# Designing a nanobody against molybdopterin synthase sulfur carrier subunit

The target was the molybdopterin synthase sulfur carrier subunit from Alphaproteobacteria.

Target sequence: MKVNFLYFSWIREILGKREETIDIPSSIKTVMQLLDWQRNRGNDYAIVFEKRRSEVRIAIDLQHVKNDTHLKNPKEIAFFPPVTGG

Starting nanobody, numbered sequentially along the chain: QVQLQESGGGLVQAGGSLRLSCAVSGSVFGIRNMDWYRQAPGKQRELVASLKRRESPEYADSVKGRFTITRDNAKNTVYLQMNSLKPEDTAVYYCHAVLWGDEGPGYTEDYWGQGTQVTVSS

Co-folded model of the target and the binder:
């Protein structure tokens, strides 16, 4: 399925891109599985999605989700740091 | 210092066409939506067309079927194709953008252009 990824803040800086459209395997059903798939895409992705995973928040179609959330034909998934104060 | 610059306005006879452009410049992280508004003399500013990211365009009833909003993501530019123009379309047309901040999708900021005059003569 084709999904658009958005990358914010230090995540964007490490990956060197603000967004990308990717065809992800249909076997990926949850946010956790997506994060595991992302870390295997290269060195920079491993830094973000493995080494610094606890600093990554996820929103699907602009709604913040938990890691056990099921992907239900998402159009857009944002990866961003925790937000403080406001 | 984000700036929106409209262009493409002018004088046109009824039944004619114009294409407005709005370029977003400056330190733009990302554009959540782009809209066109218009304001005729003595009237309130009204929404004409709205294009949210990854959604179908929305239009005011008065322009449906005549106006088309499109976006060039590579250029951070939005267009308004205006066909079958009527004298009542005469107004200053404003570009409006809602931009994401770099902190996350929950931080947004609104920006307005200076406006471009469209005059439709009968």
């Amino acid at each position: 399925m084709k999904v658009n990824f958005l990358y914010f803040s230090w995540i964007r800086e490490i990956l060197g891109k603000r967004e990308e459209t990717i065809d992800i395997p249909s076997s990926i059903k949850t946010v956790m599985q997506l994060l595991d798939w992302q870390r295997n895409r290269g060195n920079d992705y491993a830094i973000v999605f493995e080494k610094r995973r606890s600093e990554v928040r996820i929103a699907i179609d602009l709604q913040h989700v938990k890691n056990d959330t099921h992907l239900k034909n998402p159009k857009e998934i944002a990866f961003f740091p925790p937000v403080t104060g406001g | 210092q984000v700036q929106l610059q409209e262009s493409g306005g002018g004088l046109v006879q009824a039944g004619g066409s114009l294409r407005l452009s709005c370029a977003v410049s400056g330190s733009v992280f990302g554009i959540r939506n782009m809209d066109w508004y218009r304001q005729a003399p003595g009237k309130q500013r009204e929404l004409v067309a709205s294009l949210k990211r990854r959604e179908s365009p929305e239009y005011a009833d008065s322009v449906k079927g005549r106006f088309t909003i499109t976006r060039d993501n590579a250029k951070n530019t939005v267009y308004l194709q205006m066909n079958s123009l009527k004298p009542e379309d005469t107004a200053v047309y404003y570009c409006h953008a809602v931009l994401w901040g770099d902190e996350g999708p929950g931080y947004t900021e609104d920006y307005w252009g200076q406006g471009t005059q469209v005059t439709v003569s009968s």

All structures and binding outcomes here were computed by a prediction model rather than measured.

## Design 1: position 29

With tryptophan in place of Phe29 in CDR1, the binder was predicted to roughly match the incumbent, the best design so far, which stayed unchanged. Phenylalanine had packed against the target's Phe8, Arg12 and Arg18, with a backbone hydrogen bond to Arg18. Tryptophan lost Arg12 but reached Leu6 and hydrogen-bonded to the Tyr7 backbone, apparently an even trade.

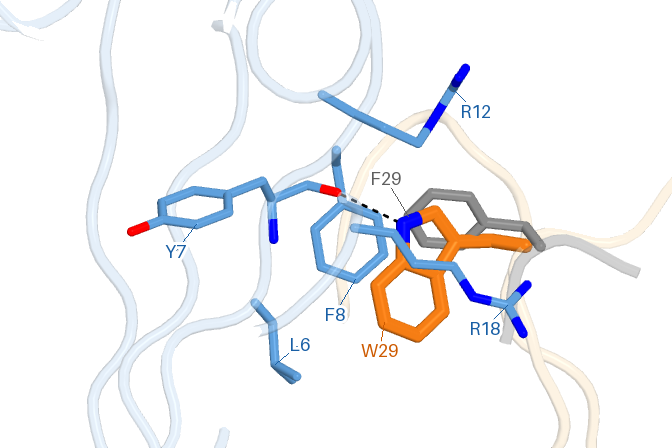
Tryptophan (orange) in place of Phe29 (gray), with target residues Leu6, Tyr7, Phe8, Arg12 and Arg18 (blue). Only one of the repeated predictions is pictured each time, with dashes for its possible hydrogen bonds; only those that persist from model to model count as bonds in the text.

## Design 2: position 105

With methionine in place of Pro105 in CDR3, predicted affinity fell. Proline had rested against the target's Phe8 and Phe80, whereas the variant could not be placed confidently. Methionine is also hydrophobic, so proline's compact shape or backbone rigidity may have mattered.

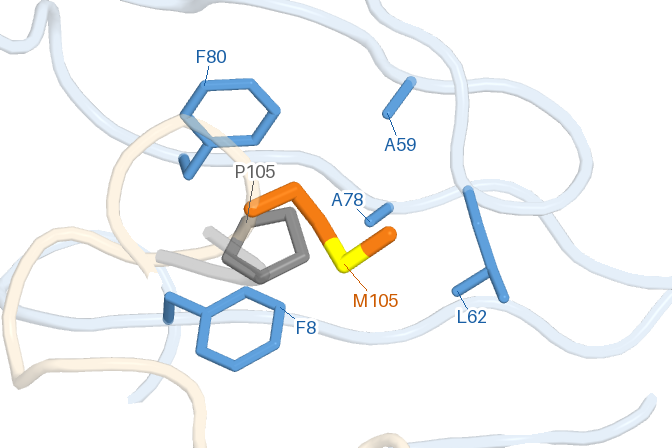
Methionine in place of Pro105, with target residues including Phe8 and Phe80.

## Design 3: position 102

With lysine in place of Asp102 in CDR3, the model suggested weaker binding. Aspartate had hydrogen-bonded to the target's Ser9 backbone and formed a salt bridge with Arg12, despite the nearby negative charge of Glu13. No reliable pose emerged for lysine, which would bring a positive charge toward that arginine.

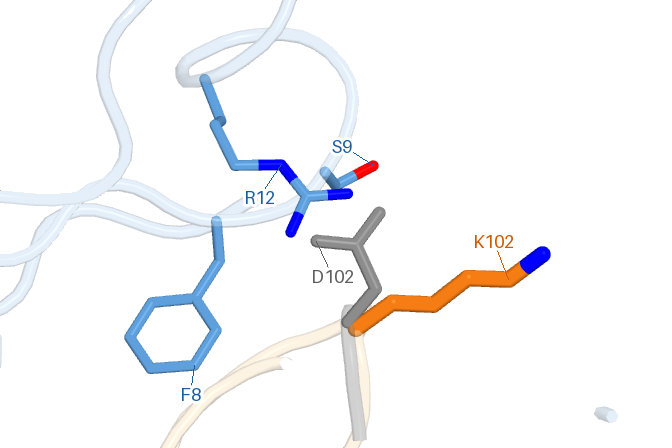
Lysine in place of Asp102, with target Phe8, Ser9 and Arg12.

## Design 4: position 104

With alanine in place of Gly104 in CDR3, the binder was predicted to underperform the incumbent. Glycine had only grazed the target's Phe8 and Phe80, yet one added methyl group left the pose uncertain. The loop may have needed glycine's small size or backbone freedom.

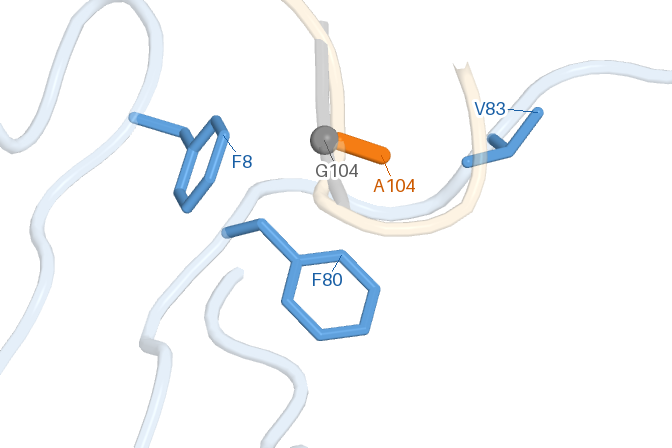
Alanine in place of Gly104, with target Phe8, Phe80 and Val83.

## Design 5: positions 29, 54 and 101

With leucine in place of Phe29, glycine in place of Arg54 and serine in place of Gly101, computed affinity dropped. The binder gave up its aromatic ring at 29 and a CDR2 arginine that had hydrogen-bonded to the target's Asn4 and paired with Glu76. Gly101, in CDR3, had merely brushed Phe8. The new pose was unreliable, and no single change could be blamed.

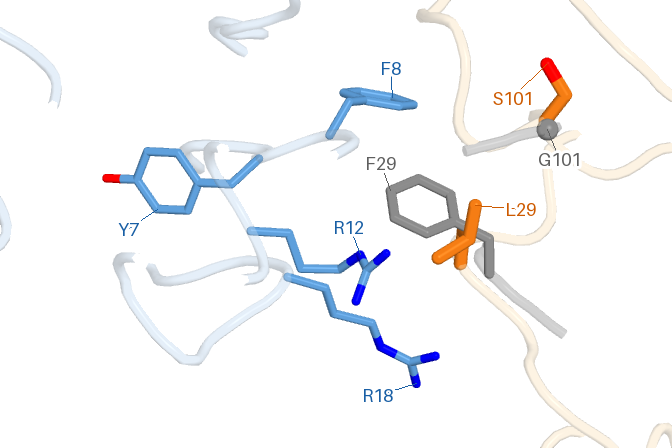
Leucine in place of Phe29 and serine in place of Gly101, with target Tyr7, Phe8, Arg12 and Arg18.

## Design 6: positions 32, 104 and 107

With isoleucine in place of Arg32, leucine in place of Gly104 and methionine in place of Tyr107, binding was expected to weaken. Arg32, in CDR1, had scarcely met the target's Leu62, while Tyr107, in CDR3, had packed against Val83 and Gly86 and hydrogen-bonded to the latter's backbone. The model settled on no pose. Design 4 suggested that losing Gly104 might have been enough.

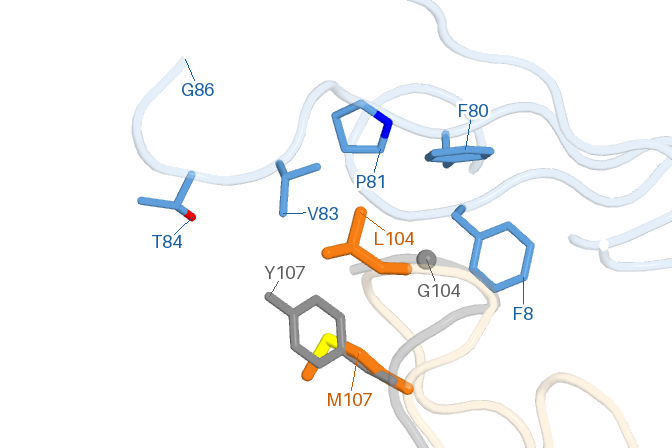
Leucine in place of Gly104 and methionine in place of Tyr107, with target residues including Phe80, Val83 and Gly86.

## Design 7: positions 54 and 101

With histidine in place of Arg54 and arginine in place of Gly101, the binder was predicted to outbind the incumbent, and both changes were kept. Histidine traded arginine's Asn4 contacts and Glu76 salt bridge for packing against the target's Lys75 and Glu76. Arg101, like glycine, only brushed Phe8. The contacts did not clearly explain the gain or show which change supplied it.

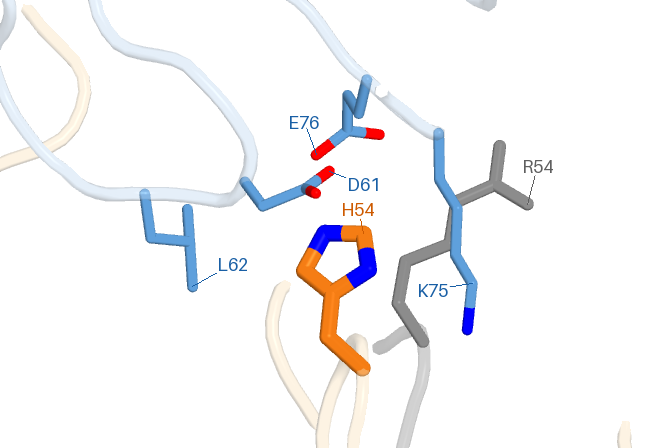
Histidine in place of Arg54, with target Lys75 and Glu76, the old binder laid onto the new pose.

## Design 8: position 30

With leucine in place of Gly30 in CDR1, predicted affinity rose, and this design became the incumbent. Glycine had made no lasting contact, whereas leucine packed against the target's Arg18 and Glu19. Both charged residues have nonpolar stems, which probably gave a hydrophobic side chain useful surface to cover.

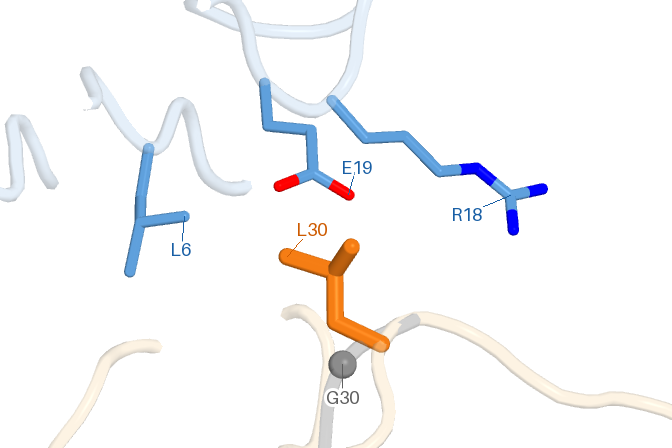
Leucine in place of Gly30, with target Leu6, Arg18 and Glu19.

## Design 9: positions 29 and 105

With leucine in place of Phe29 and phenylalanine in place of Pro105, modelled binding was far weaker. Leu29 kept only a glancing contact with the target's Arg18. Proline had by now been packing against Phe8, Ala78 and Phe80; Phe105 added Ala59 and Leu62 but lost Phe8. The binder's Leu30 picked up Phe8 and its Asp102 paired with Arg18, but these gains apparently could not compensate for both positions leaving Phe8.

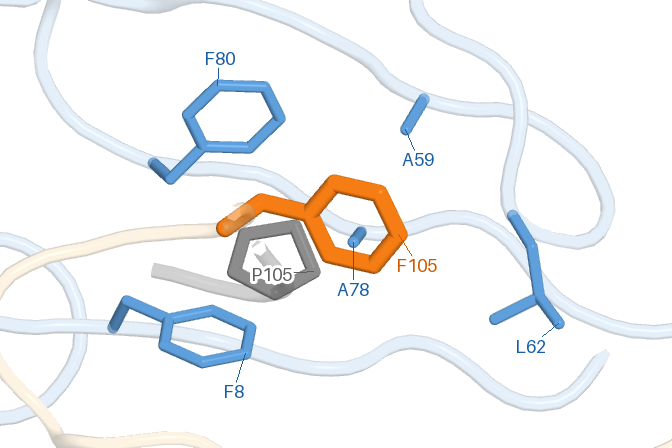
Phenylalanine in place of Pro105, with target Phe8, Ala59, Leu62, Ala78 and Phe80.

## Design 10: position 102

With histidine in place of Asp102, the binder was predicted to fall short of the incumbent. The backbone-to-backbone hydrogen bond with the target's Ser9 survived, but the other bond to Ser9 and the Arg12 salt bridge disappeared. Together with design 3, this suggested that the carboxylate itself mattered.

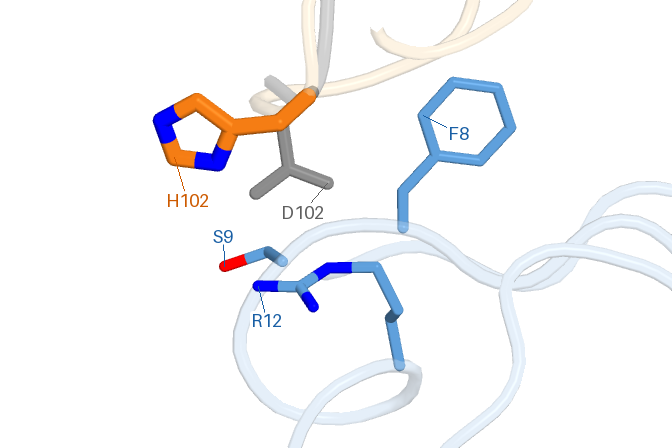
Histidine in place of Asp102, with target Phe8, Ser9 and Arg12.

## Design 11: positions 29, 102 and 104

With aspartate in place of Phe29, leucine in place of Asp102 and glutamate in place of Gly104, computed affinity fell sharply. No dependable pose remained. The changes removed the ring that met the target's Phe8, the charge that met Arg12 and an apparently sensitive glycine, so any of them could have contributed.

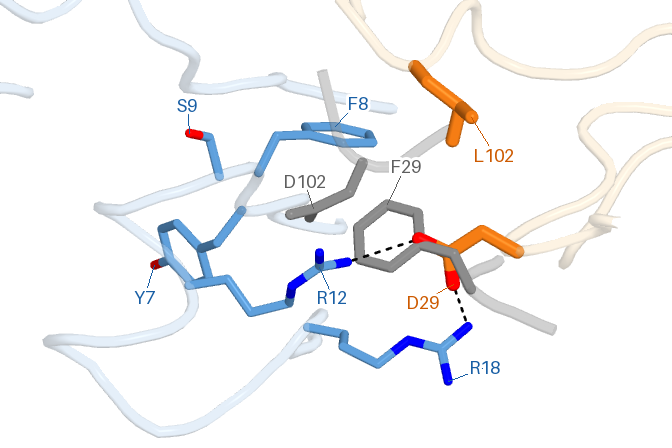
Aspartate in place of Phe29 and leucine in place of Asp102, with target residues including Phe8, Ser9, Arg12 and Arg18.

## Design 12: position 104

With valine in place of Gly104, the model indicated much weaker binding and could not position the binder with confidence. The loss was larger than alanine's, though against a different incumbent. A branched side chain probably crowded or distorted the loop beside the target's Phe8 and Phe80.

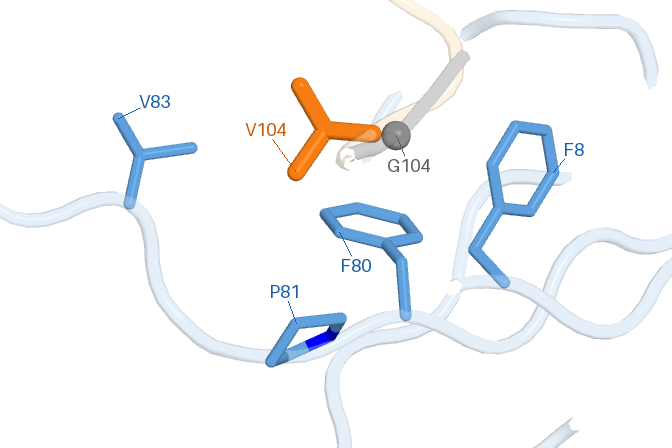
Valine in place of Gly104, with target Phe8, Phe80, Pro81 and Val83.

## Design 13: position 106

With aspartate in place of Gly106 in CDR3, the binder was predicted to surpass the incumbent, and the change was carried forward. Glycine had no persistent partner, while aspartate hydrogen-bonded to the target's His64. A carboxylate readily accepts a hydrogen bond from histidine, which plausibly explained the gain.

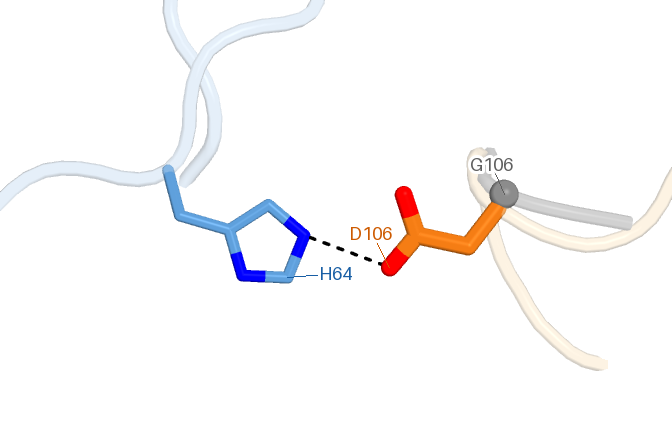
Aspartate in place of Gly106, with target His64.

## Design 14: positions 32, 53 and 107

With leucine in place of Arg32, proline in place of Arg53 and leucine in place of Tyr107, predicted affinity dropped steeply and the pose became uncertain. Arg53, in CDR2, had formed salt bridges with the target's Glu19 and Glu76, which proline cannot do. Arg32 only grazed Leu62, and Tyr107 by now only grazed Val83. Losing Arg53 was therefore the likeliest cause, though it was not tested alone.

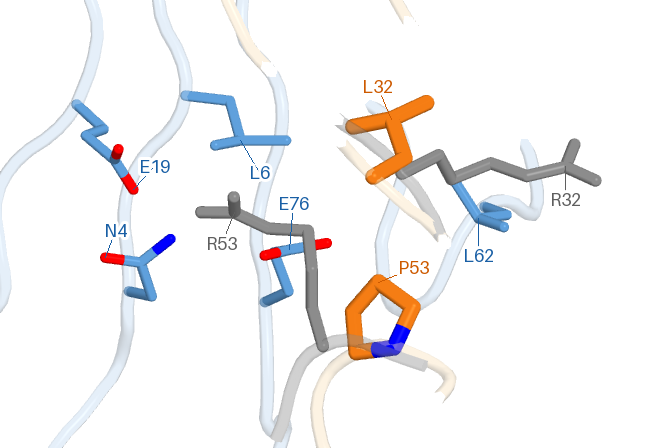
Proline in place of Arg53 and leucine in place of Arg32, with target Glu19, Leu62 and Glu76, the variant laid onto the earlier design's pose.

## Design 15: position 105

With serine in place of Pro105, binding was expected to be far weaker, and no trustworthy pose was found. Small, polar serine seemed a poor substitute for a ring seated against the target's Phe8, Ala78 and Phe80. As with methionine, a loosened loop may also have contributed.

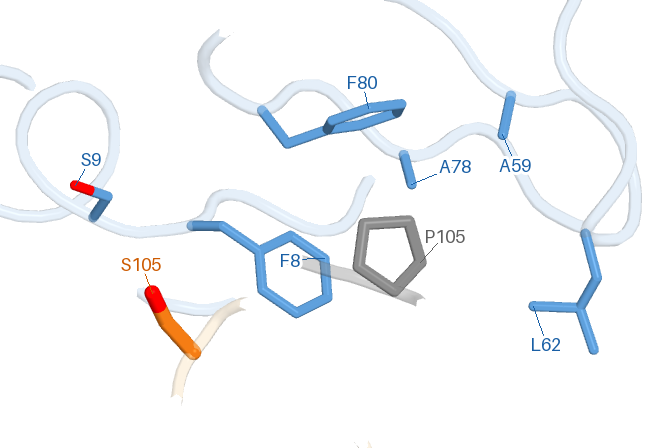
Serine in place of Pro105, with target Phe8, Ala78 and Phe80, the variant laid onto the earlier design's pose.

## Design 16: positions 29 and 30

With leucine in place of Phe29 and glycine in place of Leu30, the binder was predicted to trail the incumbent by a wide margin. Leu29 again did little more than skim the target's Arg18, and glycine surrendered the packing against Arg18 and Glu19 gained in design 8. Both losses probably counted.

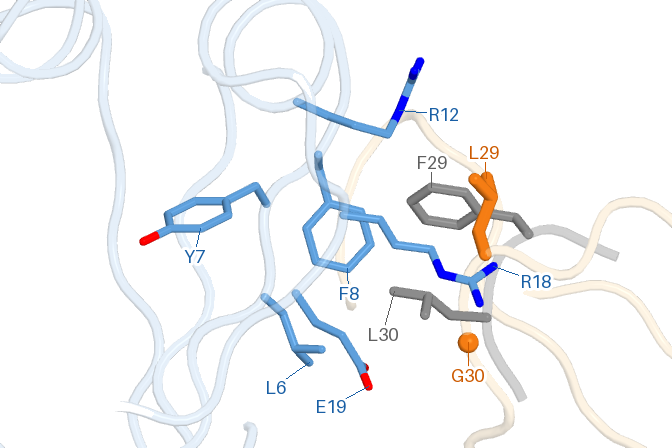
Leucine in place of Phe29 and glycine in place of Leu30, with target residues including Phe8, Arg12, Arg18 and Glu19.

## Design 17: position 29

With isoleucine in place of Phe29, computed affinity declined. Isoleucine lost the target's Phe8 and Arg12 and the backbone hydrogen bond, retaining only slight contact with Arg18. Since tryptophan had been tolerated, the site seemed to need a broad aromatic face that could lie against phenylalanine and arginine.

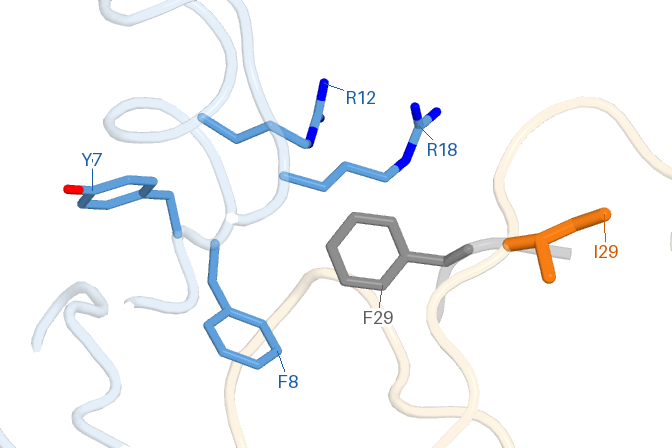
Isoleucine in place of Phe29, with target Tyr7, Phe8, Arg12 and Arg18.

## Design 18: positions 30, 33 and 100

With valine in place of Leu30, arginine in place of Asn33 and phenylalanine in place of Trp100, modelled binding improved, and all three changes were kept. Valine packed against the target's Leu6 instead of Arg18 and Glu19. In CDR3, Phe100 preserved tryptophan's packing against Leu6, Phe8 and Leu62, while CDR1 position 33 made no steady contact before or after. The binder's Arg53 also gained a hydrogen bond to Asn4. The smaller side chains may have fitted better, but no change was isolated.

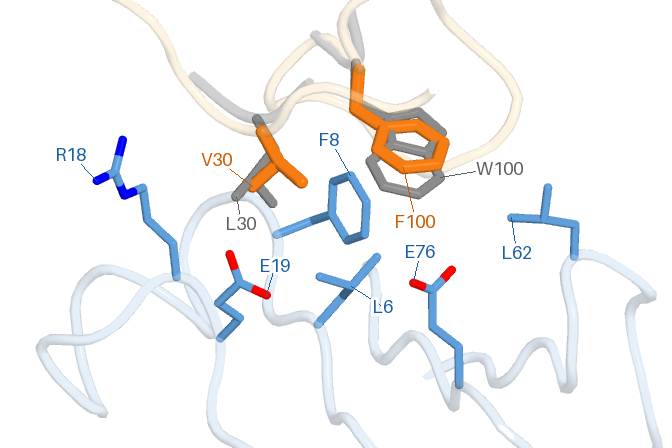
Phenylalanine in place of Trp100 and valine in place of Leu30, with target residues including Leu6, Phe8, Arg18, Glu19 and Leu62.

## What the predictions favored

Design 18 was the best overall, with a confidently modelled interface and far stronger predicted binding than the start. It carried Val30, Arg33, His54, Phe100, Arg101 and Asp106.

Final sequence: QVQLQESGGGLVQAGGSLRLSCAVSGSVFVIRRMDWYRQAPGKQRELVASLKRHESPEYADSVKGRFTITRDNAKNTVYLQMNSLKPEDTAVYYCHAVLFRDEGPDYTEDYWGQGTQVTVSS

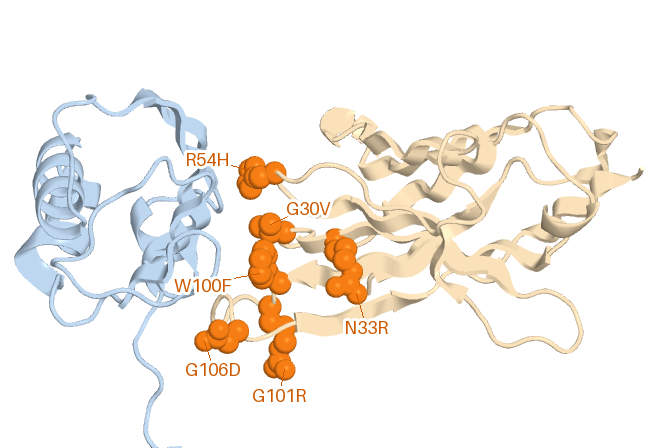
The final complex, with the target in pale blue, the binder in pale orange and side chains differing from the start as orange spheres.

The predictions favored covering the target's hydrophobic strand surface around Phe8. The binder did so with aromatic rings at 29 and 100, proline at 105 and a hydrophobic side chain at 30, which together also reached Leu6, Leu62, Ala78 and Phe80.

Around that patch, they favored complementary polar groups. The binder's Asp102 met the target's Ser9 and Arg12, Asp106 met His64, and Arg53 met Asn4, Glu19 and Glu76. His54 lay against Asn4, Lys75 and Glu76, while the backbones of Val28 and Phe29 hydrogen-bonded to Arg18.

They argued against aliphatic side chains at binder position 29, losing the negative charge at 102, replacing Pro105 and, less certainly, removing Arg53. They also disfavored every replacement tried for Gly104, even though that glycine hardly met the target.